Target: a nucleotidyltransferase family protein from Bacteroidota.

Target sequence: MPIPDFDHNYVLPPHLGDPVNRNHLSPYPCTSIELCQKFSHSATRVRILKNFLSFREQLTNHRVIFGFQWLDGSFLTDIETIERRPPRDLDVVTFFGGISIADQQTILTSFPEFGSSQLAKANYLLDHYAVDYAFRPEVTVEQTRYWIQLFTHSRLGVWKGMLRIPLNTPNDDRTALDYLNSL

Starting binder sequence: RRFNDRLTDEQLERVLDLLAFQFPSVYEHVIEIIRRADDDDDDDSAAAARAAFEFLVEVYEKILARQ

All structures and outcomes here are model predictions, and none has been tested experimentally.

## Design 1: position 55

Problem: The starting binder is the first parent. Its Phe55, in helix 3, rests against the target's Gln105 and Thr109. Before we order phenylalanine 55 to tryptophan, is it predicted to hurt binding?

Solution: No, it is predicted to help, and this design becomes the parent. Trp55 trades Thr109 for Leu108, keeps Gln105 and hydrogen-bonds to its backbone, while the binder's Val26 gains the target's Ile101. The larger ring and its NH donor may contribute in this parent.

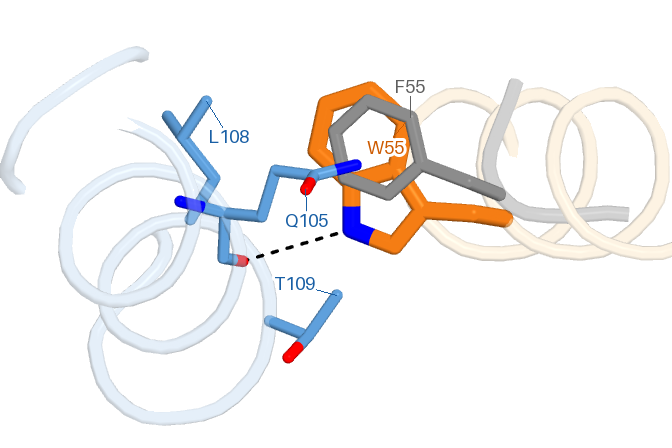
Phenylalanine 55 to tryptophan beside Gln105, Leu108 and Thr109, with the old side chain gray, the new one orange and target residues blue. The close-ups each come from a single predicted structure, whose polar contacts are dashed; the text goes by what most predictions agree on, which may be fewer bonds.

## Design 2: position 38

Problem: The binder's Asp38, in helix 2, has no lasting target contact. How would you characterise the impact of aspartate 38 to glutamate on the bound state?

Solution: The modelled bound state is essentially unaltered, so the parent stays. Glu38 has the same charge and likewise finds no partner.

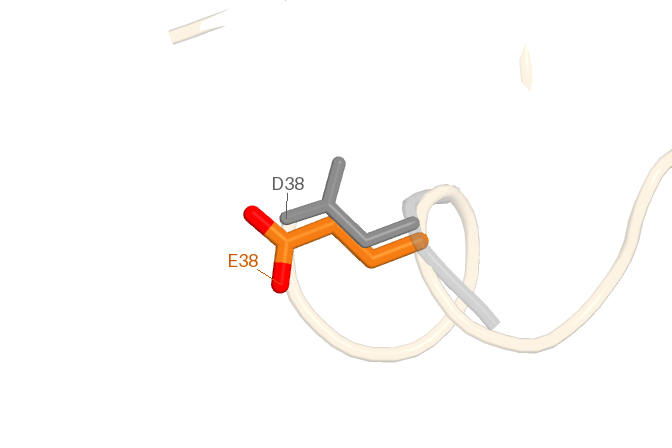
Aspartate 38 to glutamate, with no target residue near enough to draw.

## Design 3: position 23

Problem: The binder's Phe23, in the loop after helix 1, nestles among the target's Phe96, Leu108, Phe114, Gly115 and Ala130. Up, down or flat: how does phenylalanine 23 to leucine affect predicted binding?

Solution: Down, sharply, and the parent stays. Leu23 reaches only Phe96 and Leu108. The binder's Phe21 loses its backbone hydrogen bond to the target's Gln143 and its contact with Trp147, and the binder's Gln22 loses its bond to Gly115. Leucine probably underfills this hydrophobic pocket, loosening its neighbours too.

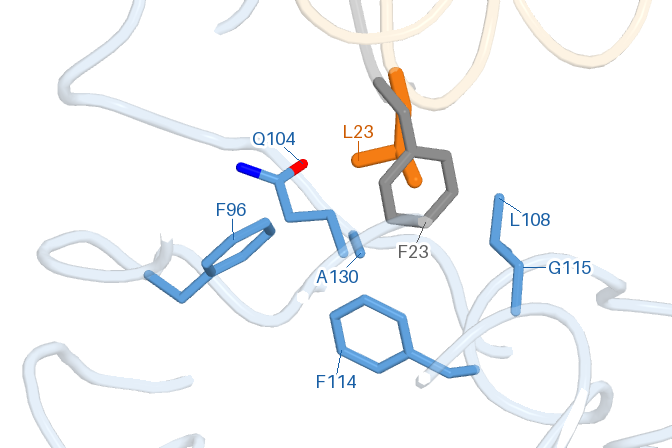
Phenylalanine 23 to leucine among the target's Phe96, Gln104, Leu108, Phe114, Gly115 and Ala130.

## Design 4: position 64

Problem: The binder's Leu64, late in helix 3, makes no steady contact with the target. Would leucine 64 to glutamate hurt predicted binding?

Solution: No, predicted binding improves, and this is the new parent. Glu64 also stays off the target. The binder's Leu18 gains the target's Gly115, while its Lys62 loses a hydrogen bond to the Thr109 backbone and its Ile63 leaves Pro112. These shifts do not clearly explain the gain.

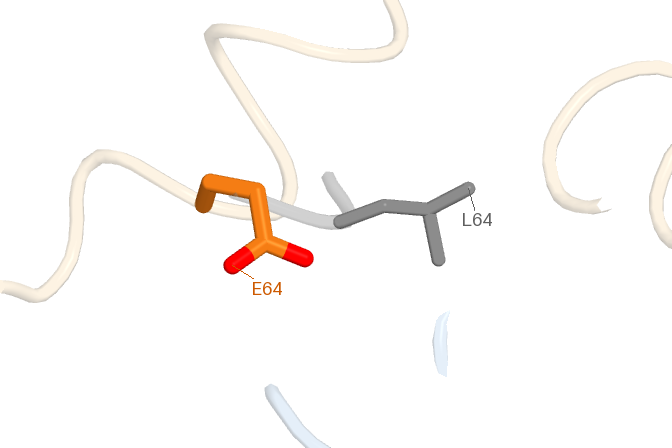
Leucine 64 to glutamate, with the old binder laid onto the new pose and no target residue within drawing range.

## Design 5: position 65

Problem: Ala65, in the binder's tail, has no regular partner on the target. What does alanine 65 to lysine do to the bound state?

Solution: Its predicted stability hardly changes, and the parent is kept. Lys65 finds no partner either, so its charge probably just faces solvent.

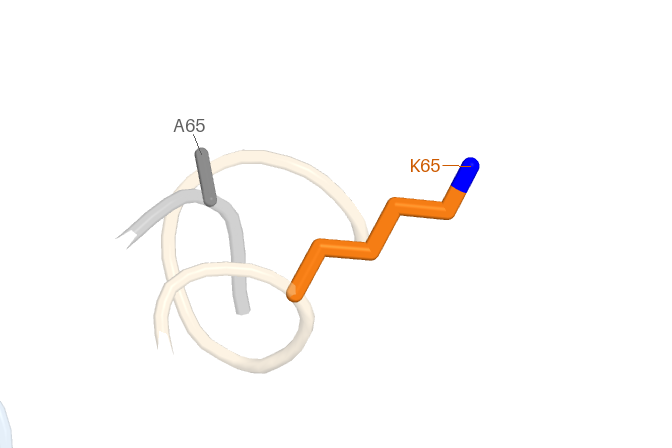
Alanine 65 to lysine, with no target residue close enough to show.

## Design 6: positions 6 and 25

Problem: The binder's Arg6 lies in a loop clear of the target, and its Ser25, in helix 2, touches the target's Ile101 and Phe135. Up, down or flat for arginine 6 to leucine with serine 25 to alanine?

Solution: Up, in the prediction, and both mutations pass into the new parent. Leu6 makes no steady contact, and Ala25 keeps serine's two partners. Alanine favours helices and may suit these nonpolar neighbours, but neither mutation can be credited alone.

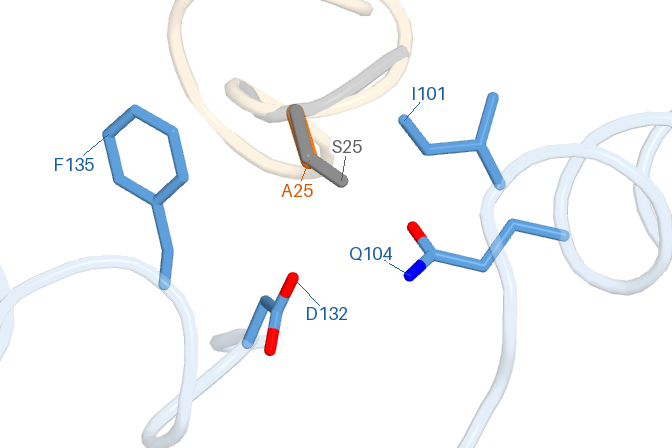
Serine 25 to alanine beside the target's Ile101, Gln104, Asp132 and Phe135.

## Design 7: position 63

Problem: The binder's Ile63, in helix 3, leans on the target's Ser116. Before we order isoleucine 63 to tryptophan, should we expect binding to suffer?

Solution: No, it is predicted to be essentially neutral, so the parent stays. Trp63 adds the target's Leu108, Pro112 and Gly115 and bonds to the Leu108 backbone, and the binder's Lys62 regains its bond to Thr109. However, the binder's Leu18, Phe21 and Gln22 lose packing against Gly115, Gln143 and Ala130, respectively. Gains and losses may cancel.

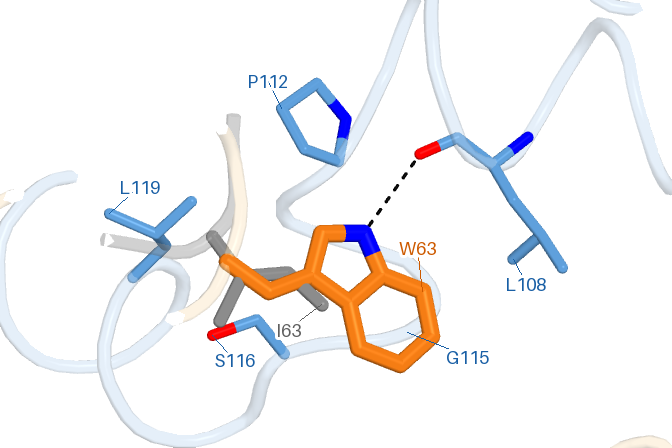
Isoleucine 63 to tryptophan near the target's Leu108, Pro112, Gly115, Ser116 and Leu119.

## Design 8: position 55

Problem: The binder's Trp55 touches the target's Gln105 and Leu108 and bonds to the Gln105 backbone. How would you characterise the bound state after the reversal, tryptophan 55 to phenylalanine?

Solution: It is computed to be about as stable, and the parent keeps tryptophan. Phe55 returns to Gln105 and Thr109 without the hydrogen bond, and the binder's Val26 leaves Ile101. Tryptophan's earlier advantage seems to depend on the rest of the binder.

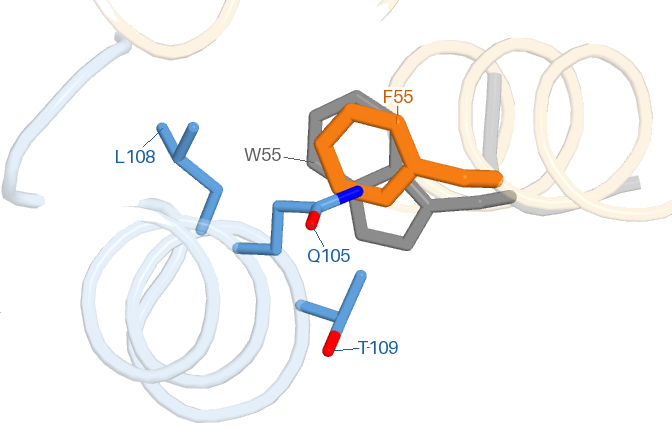
Tryptophan 55 to phenylalanine beside the target's Gln105, Leu108 and Thr109.

## Design 9: positions 24 and 28

Problem: The binder's Pro24 and Glu28, in helix 2, both touch the target's Phe135, and Glu28 forms a salt bridge with Arg136. Up, down or flat for proline 24 to phenylalanine with glutamate 28 to valine?

Solution: Predicted binding is far down, and the parent stays. The model cannot place this binder reliably. Losing proline's rigidity at the start of the helix could be responsible, as could valine's poor helix propensity; this pair cannot separate them.

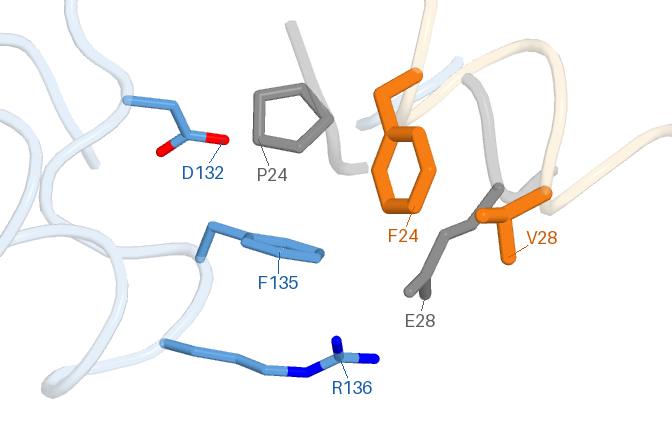
Proline 24 to phenylalanine and glutamate 28 to valine, laid onto the parent's pose near the target's Asp132, Phe135 and Arg136.

## Design 10: position 22

Problem: The binder's Gln22, in helix 1, hydrogen-bonds to the backbone of the target's Gly115 and Ala130 and lies against Tyr129 and Ala130. Does glutamine 22 to asparagine hurt predicted binding?

Solution: Yes, predicted binding suffers, and the parent is retained. Asn22 only grazes the target's Ala130 and Asp132, while the binder's Leu18, Phe21 and Val26 lose Gly115, Trp147 and Ile101, respectively. One carbon shorter, the amide probably cannot reach its backbone partners.

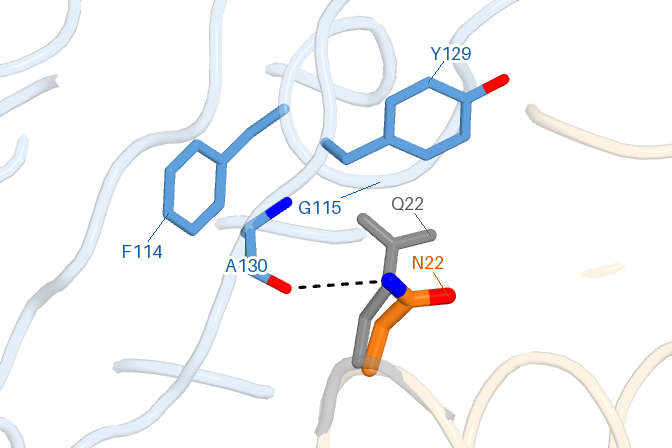
Glutamine 22 to asparagine beside the target's Phe114, Gly115, Tyr129 and Ala130.

## Design 11: position 62

Problem: The binder's Lys62, in helix 3, rests on the target's Pro112. What is the impact of lysine 62 to tyrosine on the bound state?

Solution: The modelled bound state is strongly destabilised, so the parent stays. Tyr62 keeps Pro112 and adds Thr109, so the contacts do not explain the drop. Lysine's charge or flexibility may matter.

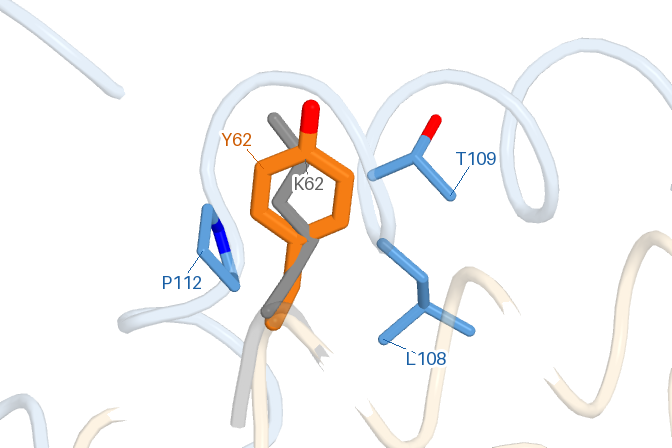
Lysine 62 to tyrosine near the target's Leu108, Thr109 and Pro112.

## Design 12: position 28

Problem: The binder's Glu28 touches the target's Phe135 and pairs with Arg136. Up, down or flat for glutamate 28 to leucine?

Solution: Flat, as predicted by the model, and the parent stays. Leu28 gives up the salt bridge but still meets Phe135. The charge pair appears dispensable, at least with a helix-friendly replacement.

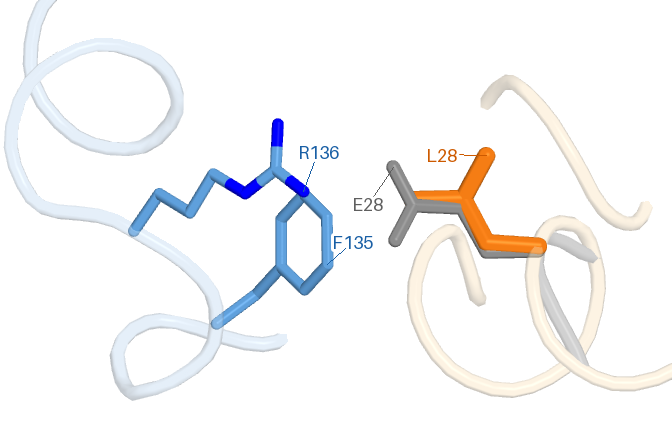
Glutamate 28 to leucine beside the target's Phe135 and Arg136.

## Design 13: positions 19 and 23

Problem: The binder's Leu19, in helix 1, just brushes the target's Leu108, and its Phe23 fills the pocket around Phe96 and Phe114. Before we order leucine 19 to proline with phenylalanine 23 to aspartate, is the pair expected to hurt binding?

Solution: Yes, predicted binding suffers severely, and the parent stays. No dependable pose emerges. Proline may break the helix, and aspartate would put a charge in a hydrophobic pocket; either could suffice.

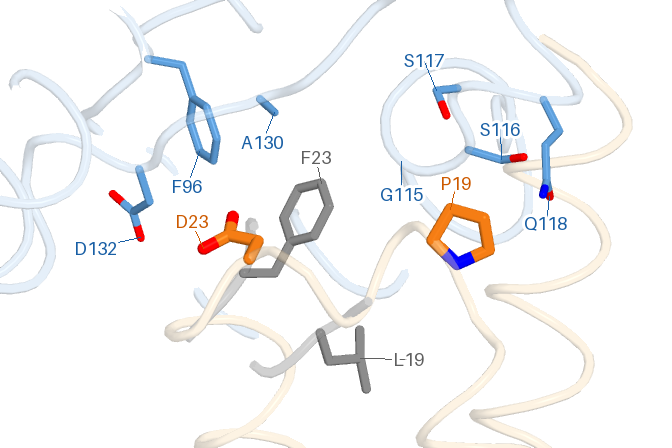
Leucine 19 to proline and phenylalanine 23 to aspartate, laid onto the parent's pose near target residues including Phe96, Gly115, Ala130 and Asp132.

## Design 14: positions 24 and 62

Problem: The binder's Pro24 meets the target's Phe135, and its Lys62 meets Pro112. How does the bound state respond to proline 24 to phenylalanine with lysine 62 to tryptophan?

Solution: It is predicted to be greatly destabilised, leaving the parent in place. The binder's position becomes uncertain. Both mutations are suspects, since each position has already carried a new aromatic ring in a design that fared much worse.

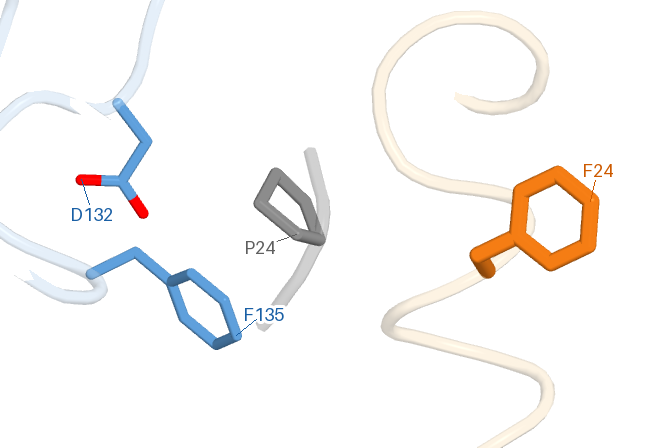
Proline 24 to phenylalanine, laid onto the parent's pose beside the target's Asp132 and Phe135.

## Design 15: position 58

Problem: The binder's Glu58, in helix 3, lies against the target's Thr109. Up, down or flat for glutamate 58 to aspartate?

Solution: Predicted binding is flat, and the parent stays. Asp58 still reaches Thr109, suggesting that this contact tolerates a shorter side chain.

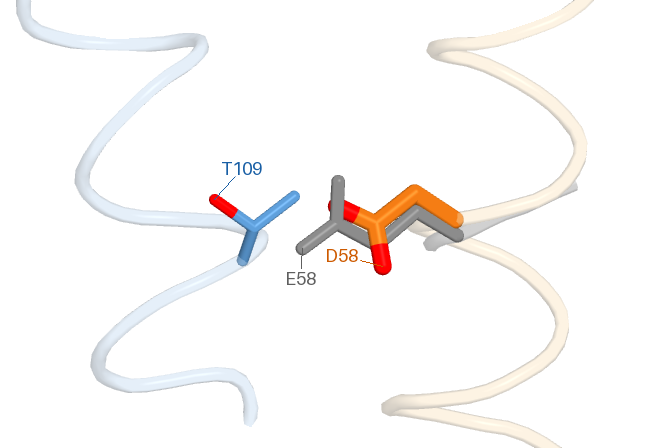
Glutamate 58 to aspartate beside the target's Thr109.

## Design 16: position 24

Problem: The binder's Pro24 opens helix 2 against the target's Phe135. Would proline 24 to glutamate hurt predicted binding?

Solution: Yes, heavily, and the parent stays. The model finds no trustworthy pose, this time with position 24 changed alone. Proline probably shapes the turn that presents the binder's Phe23 while fitting compactly against Phe135, which would also account for both designs with phenylalanine here.

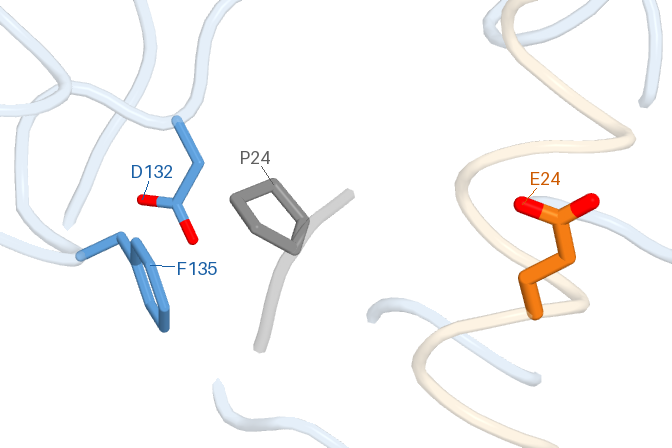
Proline 24 to glutamate, laid onto the parent's pose near the target's Asp132 and Phe135.

## What the target wants

The best binder is design 6, which carries arginine 6 to leucine, serine 25 to alanine, phenylalanine 55 to tryptophan and leucine 64 to glutamate. It is predicted to bind far better than the start, with a confidently modelled interface.

Final sequence: RRFNDLLTDEQLERVLDLLAFQFPAVYEHVIEIIRRADDDDDDDSAAAARAAFEWLVEVYEKIEARQ

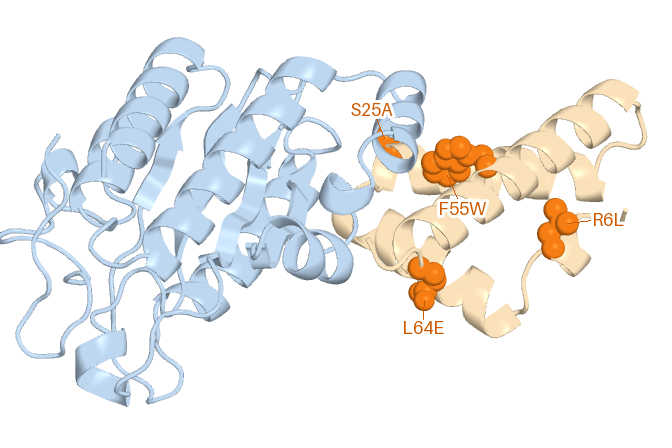
The final complex, with the target pale blue, the binder pale orange and side chains that differ from the start as orange spheres.

The predictions favour an interface centred on binder residues 21 to 24. Phe21, never mutated, meets the target's Gln143, Tyr146 and Trp147. Position 22 needs glutamine's reach to the backbone of Gly115 and Ala130, position 23 an aromatic ring for the pocket lined by Phe96, Leu108 and Phe114, and position 24 a proline against Phe135.

Around this core, the predictions favour a small residue at binder position 25, either tryptophan or phenylalanine at 55, lysine at 62 and glutamate over leucine at 64. Positions 28, 38, 58, 63 and 65 each tolerate a substitution without gain. The models argue against shortening 22, shrinking 23, replacing Pro24 or putting an aromatic ring at 62, and extra contacts alone do not ensure better predicted binding.